Substitutions in a minibinder against a YhcH/YjgK/YiaL family protein

A lone phenylalanine stands out among the largely acidic side chains at this site on the target, a YhcH/YjgK/YiaL family protein from Flavobacteriaceae. The 93-residue minibinder faces it mainly with its first strand and second helix. Every structure and effect described here is computed, not measured.

Target sequence: MIIDKLENHKLYSGLSDRIAMAFDYVTQTDLANTPIGTYEIDDDKVFAIVMEYITKDIDEANCEGHHAHIDLQYMISGTEYVGVTTLTNQTPISEDPEKDLDFYDTTSSLVKFDTGTFMIFFPDDLHMPSVHIDAPEKVKKVVVKIKVH

Starting binder: RRLRNSRLRLEMPAEKGSPEVEIEIDFEDLEVEVEIEDENGETEIEVELEDAEEIYDYIEDLLGELVEEYPEYPKGFYALQLRKLERRIERLQ

Each candidate is made from the template, the best design so far, and compared with it. Substitutions are always in the binder, and target residues are marked as such.

Candidate 1 carries R7->K and R87->E. R7 only grazes target E60, while R87 forms a salt bridge with target D105. Set against the template, the variant is predicted to be a far weaker binder. No reliable pose emerges. Placing a carboxylate opposite an aspartate plausibly turns attraction into repulsion, though R7->K may contribute.

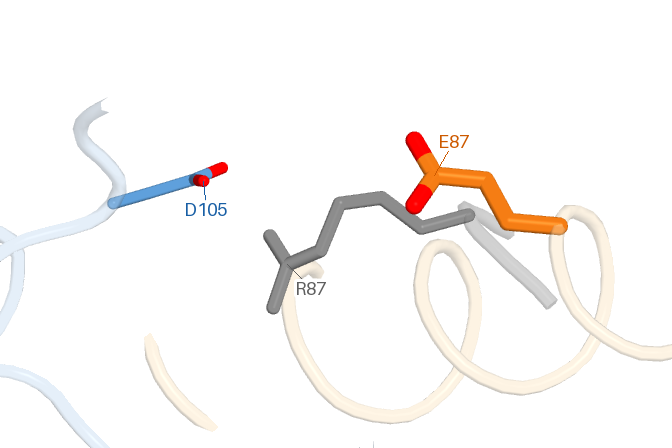
R87->E beside target D105, with the old side chain gray, the new one orange and target residues blue. Each close-up shows one of several predicted models, with close polar atoms joined by dashes; the text counts only contacts that most of the models share.

Candidate 2 carries P74->I and L80->E. Loop residue P74 brushes target S94, E95 and D96, and helical L80 rests against target I93 and F103. The variant probably binds much worse, by prediction. Its placement is uncertain, but a charged side chain would be a poor partner for those two hydrophobic residues.

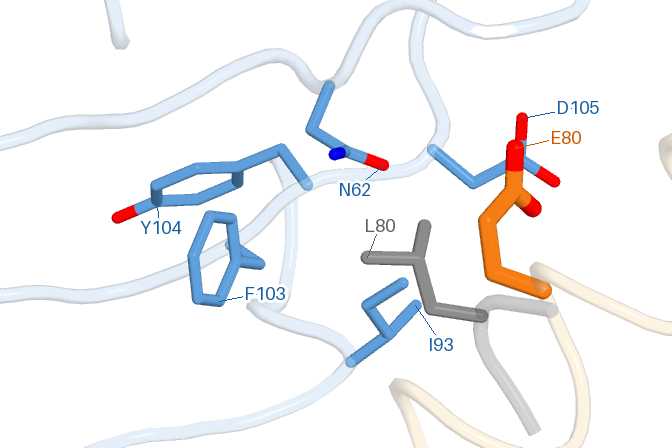
L80->E with target N62, I93, F103, Y104 and D105.

Candidate 3 carries E15->L and L80->F. E15, in a loop, pairs with target K99 but lies near the like charge of target D96; L80 contacts target I93 and F103. The binder bearing both is expected to stick far less well than the template. It has no dependable pose. Phenylalanine may be too bulky here despite being hydrophobic, although the two effects cannot be separated.

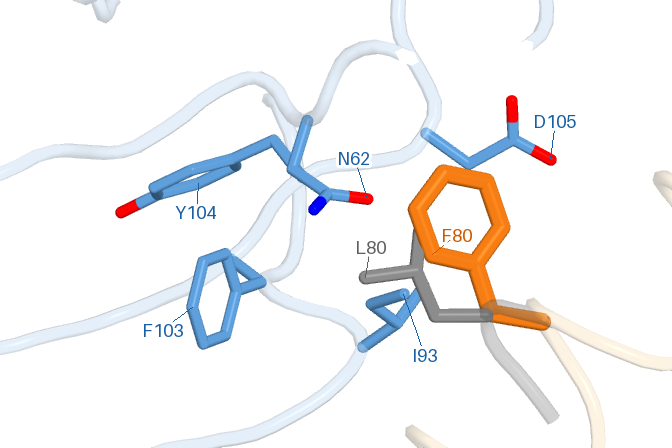
L80->F with target N62, I93, F103, Y104 and D105.

Candidate 4 carries R83->K and R88->L, both in the second helix. R83 lies against target I93 and bridges to target D105, while R88 bridges to target D57 and D59. The variant behaves as a severely compromised binder in the prediction. K83 keeps only the I93 contact, and L88 makes no lasting contact. The lost salt bridges are the likely cause, and even lysine fails to preserve arginine's pairing.

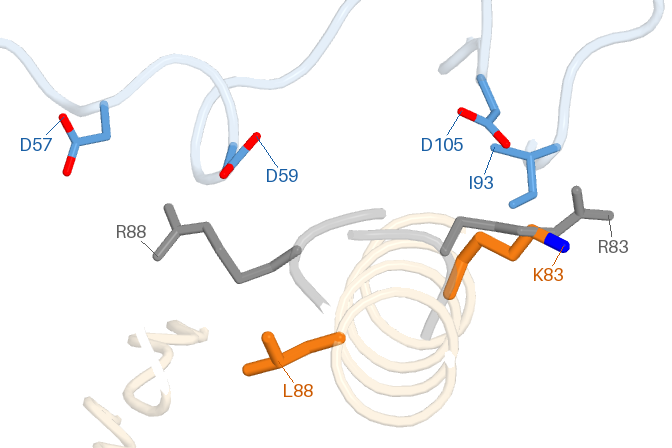
R83->K and R88->L with target D57, D59, I93 and D105.

Candidate 5 carries F77->Y and R91->Y. F77 leans on target F103, and R91 forms a salt bridge with target D59. Relative to the template, this is a much weaker predicted binder. Y77 keeps F103 and adds a hydrogen bond to target N62, but Y91 disengages. Binder L8 also loses target D59, and binder R88 loses target D57. A looser hold on these aspartates seemingly outweighs the new bond.

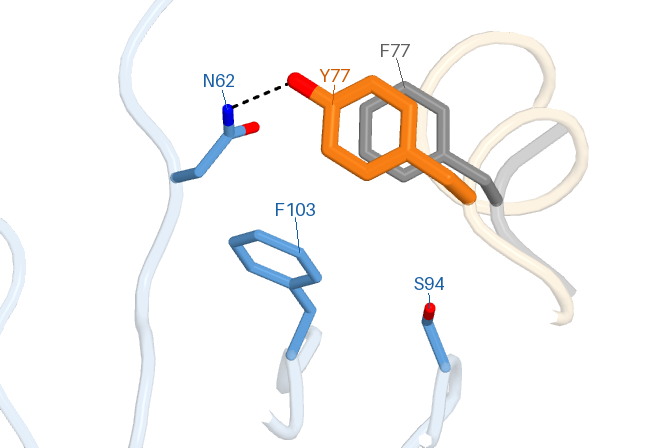
F77->Y with target N62, S94 and F103.

Candidate 6 carries R9->E and R88->N. R9, in the first strand, touches target E60 and hydrogen-bonds to it through its backbone; R88 pairs with target D57 and D59. Modelled binding is much worse. No trustworthy pose results, perhaps because the pair removes two positive charges and adds a negative one beside three target carboxylates.

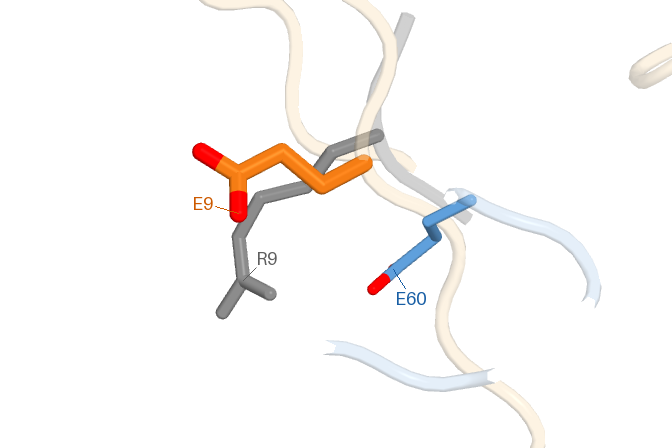
R9->E beside target E60.

Candidate 7 carries R7->I and L8->V in the first strand. R7 skims target E60, and L8 sits against target D59. This binder is predicted to hold the target far more weakly than the template. The complex is poorly defined. Lost charge at 7 or shorter reach at 8 could be responsible.

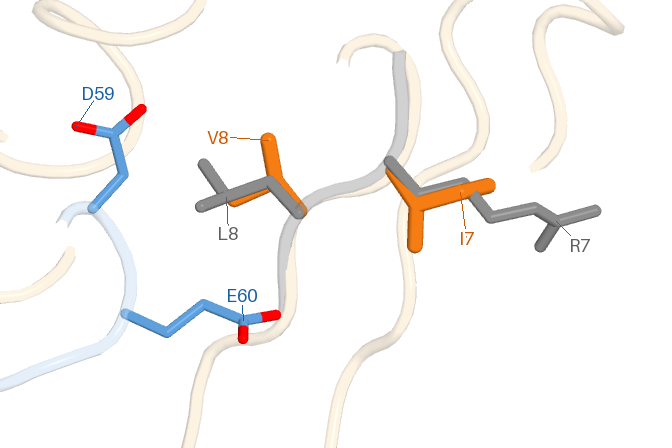
R7->I and L8->V with target D59 and E60.

Candidate 8 carries L8->F and K84->M. L8 contacts target D59. K84, in the second helix, lies along target E60 and hydrogen-bonds to its backbone and to target N62. The variant behaves as a compromised binder in the model. F8 spans D59 and E60, while M84 touches E60 and N62 without either hydrogen bond. Nonpolar contact apparently does not replace lysine's charged donor.

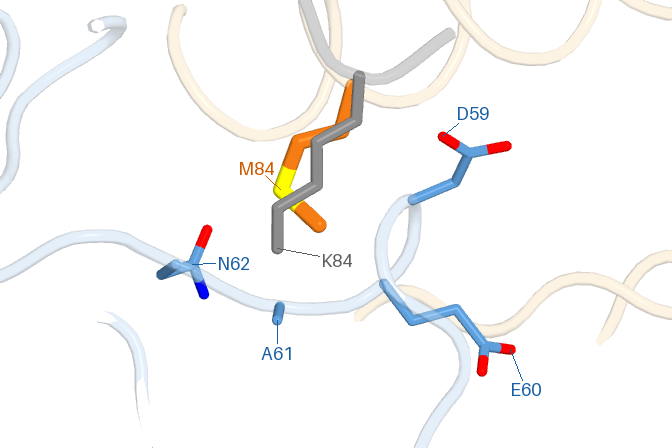
K84->M with target D59, E60, A61 and N62.

Candidate 9 carries E15->K and F77->W. E15 sits between attraction to target K99 and repulsion from target D96, and F77 contacts target F103. Set against the template, the variant is a stronger predicted binder. K15 forms salt bridges with target D96 and E98, and W77 keeps F103 while its backbone hydrogen-bonds to target S94. Better charge matching and a broader ring may both help. This becomes the template.

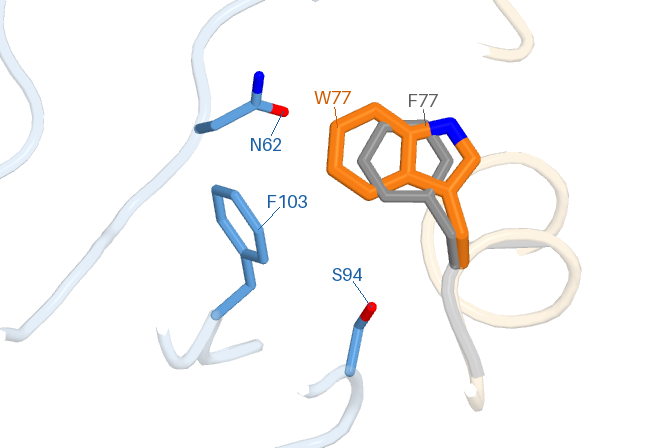
F77->W with target N62, S94 and F103.

Candidate 10 carries Y58->F and P74->S. Y58, in the first helix, has no persistent target contact, while P74 rests on target D96. The variant is predicted to bind worse. F58 remains unengaged, and S74 touches target S94 and hydrogen-bonds to the backbone of target I93. Binder L80 and K84 gain contacts, but binder K15 loses its bridge to target D96, K75 its bond to target S94, and L8 its contact with target D59. The losses may outweigh the gains, and the template stays.

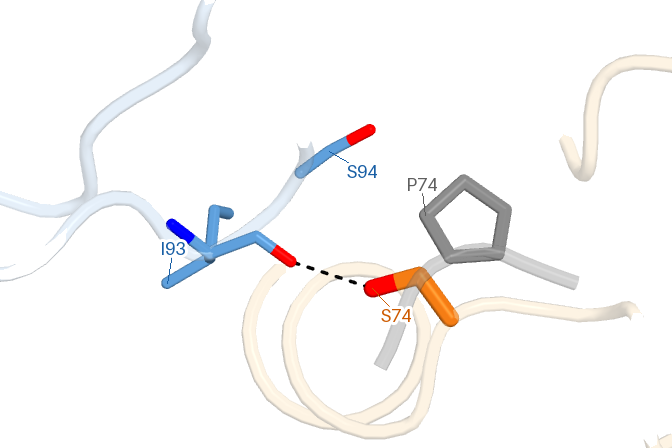
P74->S with target I93 and S94, the old binder laid onto the new pose.

Candidate 11 carries K84->V and R91->M. K84 hydrogen-bonds to target N62 and the backbone of target E60, and R91 pairs with target D59. The binder bearing both is expected to stick much less well than the template. It finds no convincing pose, plausibly because neither replacement offers positive charge or a side-chain hydrogen-bond donor.

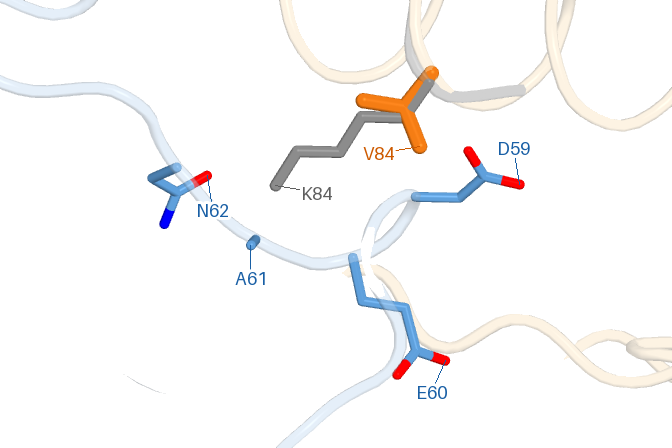
K84->V with target D59, E60, A61 and N62, the variant laid onto the earlier design's pose.

Candidate 12 carries K84->R and R88->N. K84 bonds to target E60 and N62, and R88 bridges to target D57 and D59. The variant behaves as a badly compromised binder in the prediction. R84 hydrogen-bonds to N62 and the backbone of target D59 and A61, but N88 scarcely reaches D59. Other contacts rearrange, with binder K15 losing its bridge to target D96. Since R84 stays engaged, losing R88 is the likelier cause.

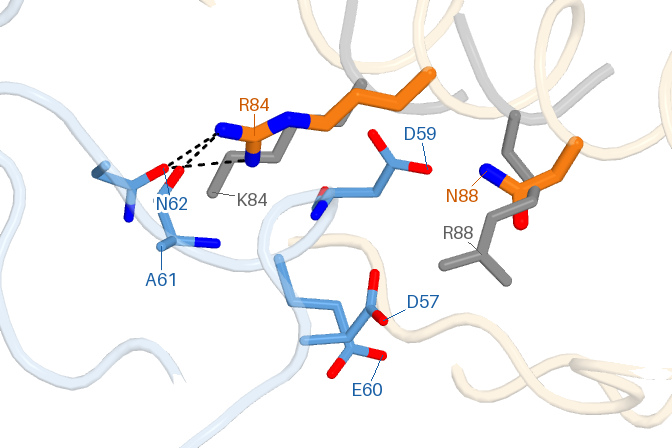
K84->R and R88->N with target D57, D59, E60, A61 and N62.

Candidate 13 carries P74->S and Q81->F. P74 touches target D96, while helical Q81 has no regular partner on the target. Compared with the template, this is a stronger predicted binder. Neither new residue holds a target contact, but the pose shifts. Binder P13 meets target F103, the A14 backbone bonds to target K99, and K15 trades its bridge to target D96 for a bond to the backbone of target E95. Binder K75 loses its backbone bonds. The benefit looks indirect, and since P74->S also appears in candidate 10, context evidently matters. Both substitutions join the template.

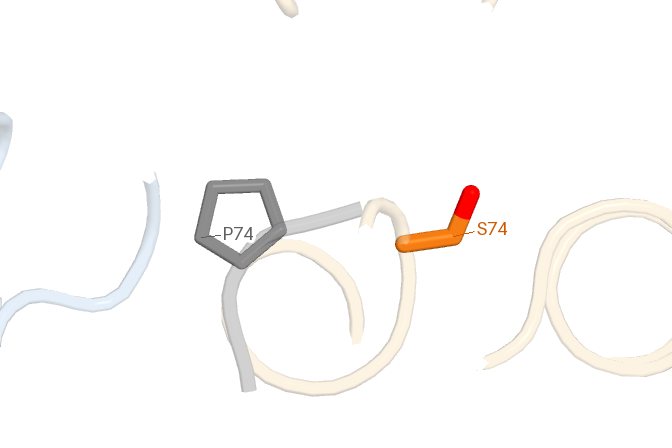
P74->S, with the old binder laid onto the new pose and no target residue near enough to draw.

Candidate 14 carries R7->Y and L8->E. R7 lightly touches target E60, and L8 lies across target D59 and E60. Predicted binding is far worse. The pose is unresolved, but a glutamate at 8 would likely be repelled by both carboxylates, and the charge of R7 is gone too.

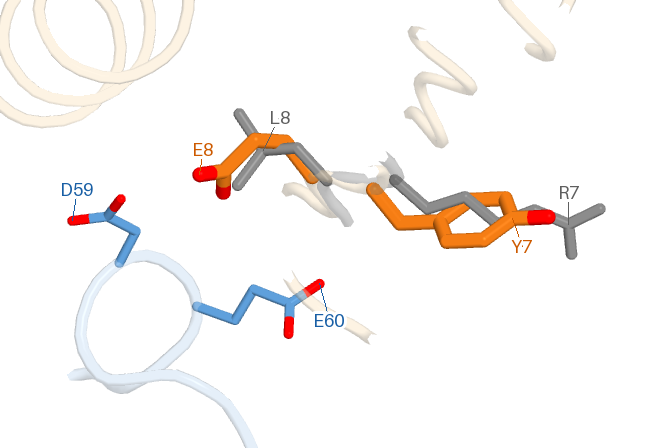
R7->Y and L8->E with target D59 and E60, the variant laid onto the earlier design's pose.

Candidate 15 carries A52->Y and Y73->F. A52, in the first helix, makes no sustained target contact, while loop residue Y73 rests against target S94. The binder bearing both is predicted to stick better than the template. Neither new ring engages the target, though the backbone of binder E11 gains a hydrogen bond to target N62. The contacts leave unclear how either substitution helps. Both are carried forward.

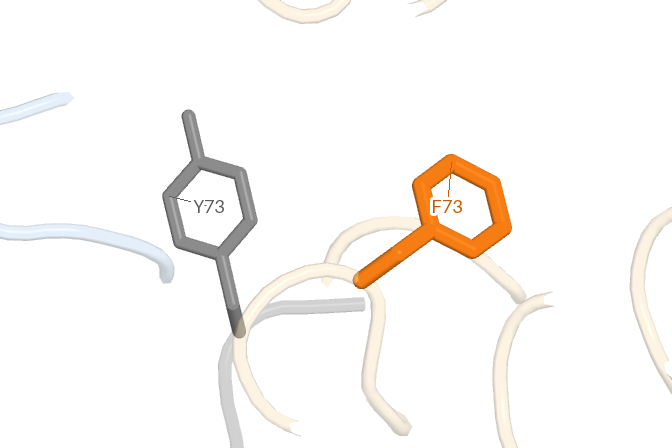
Y73->F, with the old binder laid onto the new pose and no target residue near enough to draw.

Candidate 16 carries E11->M and R88->I. E11, in the first strand, bonds through its backbone to target N62, and R88 pairs with target D57 and D59. The variant behaves as a greatly compromised binder in the model. M11 only grazes N62, and I88 touches D59 without salt bridges. Every candidate replacing R88 fares much worse, which suggests its charge matters, though it is never changed alone.

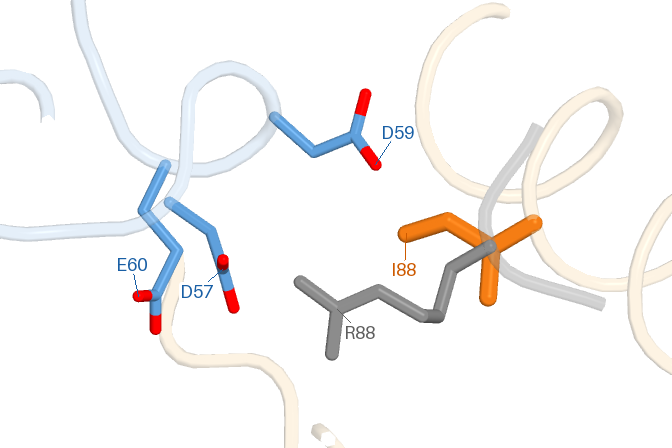
R88->I with target D57, D59 and E60.

Candidate 17 carries A14->L and G76->F. The backbone of loop residue A14 bonds to target K99, and helical G76 just brushes target I93. Set against the template, the variant is a far weaker predicted binder. F76 settles against I93, but L14 loses the hydrogen bond and only skims target D96 and K99. Added bulk at either position may prevent a close approach.

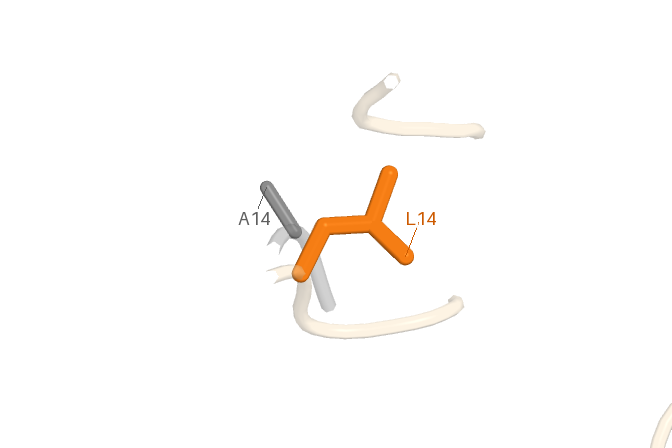
A14->L, with no target residue near enough to draw.

The best design overall is candidate 15, carrying E15->K, A52->Y, Y73->F, P74->S, F77->W and Q81->F. It is predicted to bind far better than the starting design, with a confidently modelled interface.

Final binder: RRLRNSRLRLEMPAKKGSPEVEIEIDFEDLEVEVEIEDENGETEIEVELEDYEEIYDYIEDLLGELVEEYPEFSKGWYALFLRKLERRIERLQ

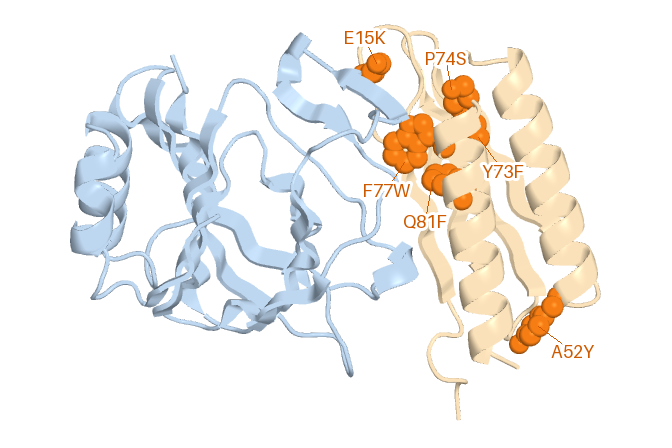
The final complex, with the target pale blue, the binder pale orange and side chains that differ from the start as orange spheres.

The predictions favor a binder whose second helix presents long, positively charged side chains. R87, R88 and R91 pair with target D59, the last two also with target D57. R83 pairs with target D105, and K84 donates hydrogen bonds to the backbone of target D59 and A61. A large aromatic, W77, covers target N62, I93, S94 and F103, with leucine retained at binder position 80.

Along the first strand and following loop, the favored arrangement has L8 against target D59 and E60, P13 against target F103, and lysine at 15 near target E95 and D96. The backbones of binder R9, E11 and A14 bond to target E60, N62 and K99, respectively. The predictions disfavor new acidic side chains at 8, 9, 80 and 87, neutral replacements at 84, 88 and 91, and added bulk at 14 and 76 together. Because substitutions always come in pairs, each single-position preference remains an inference.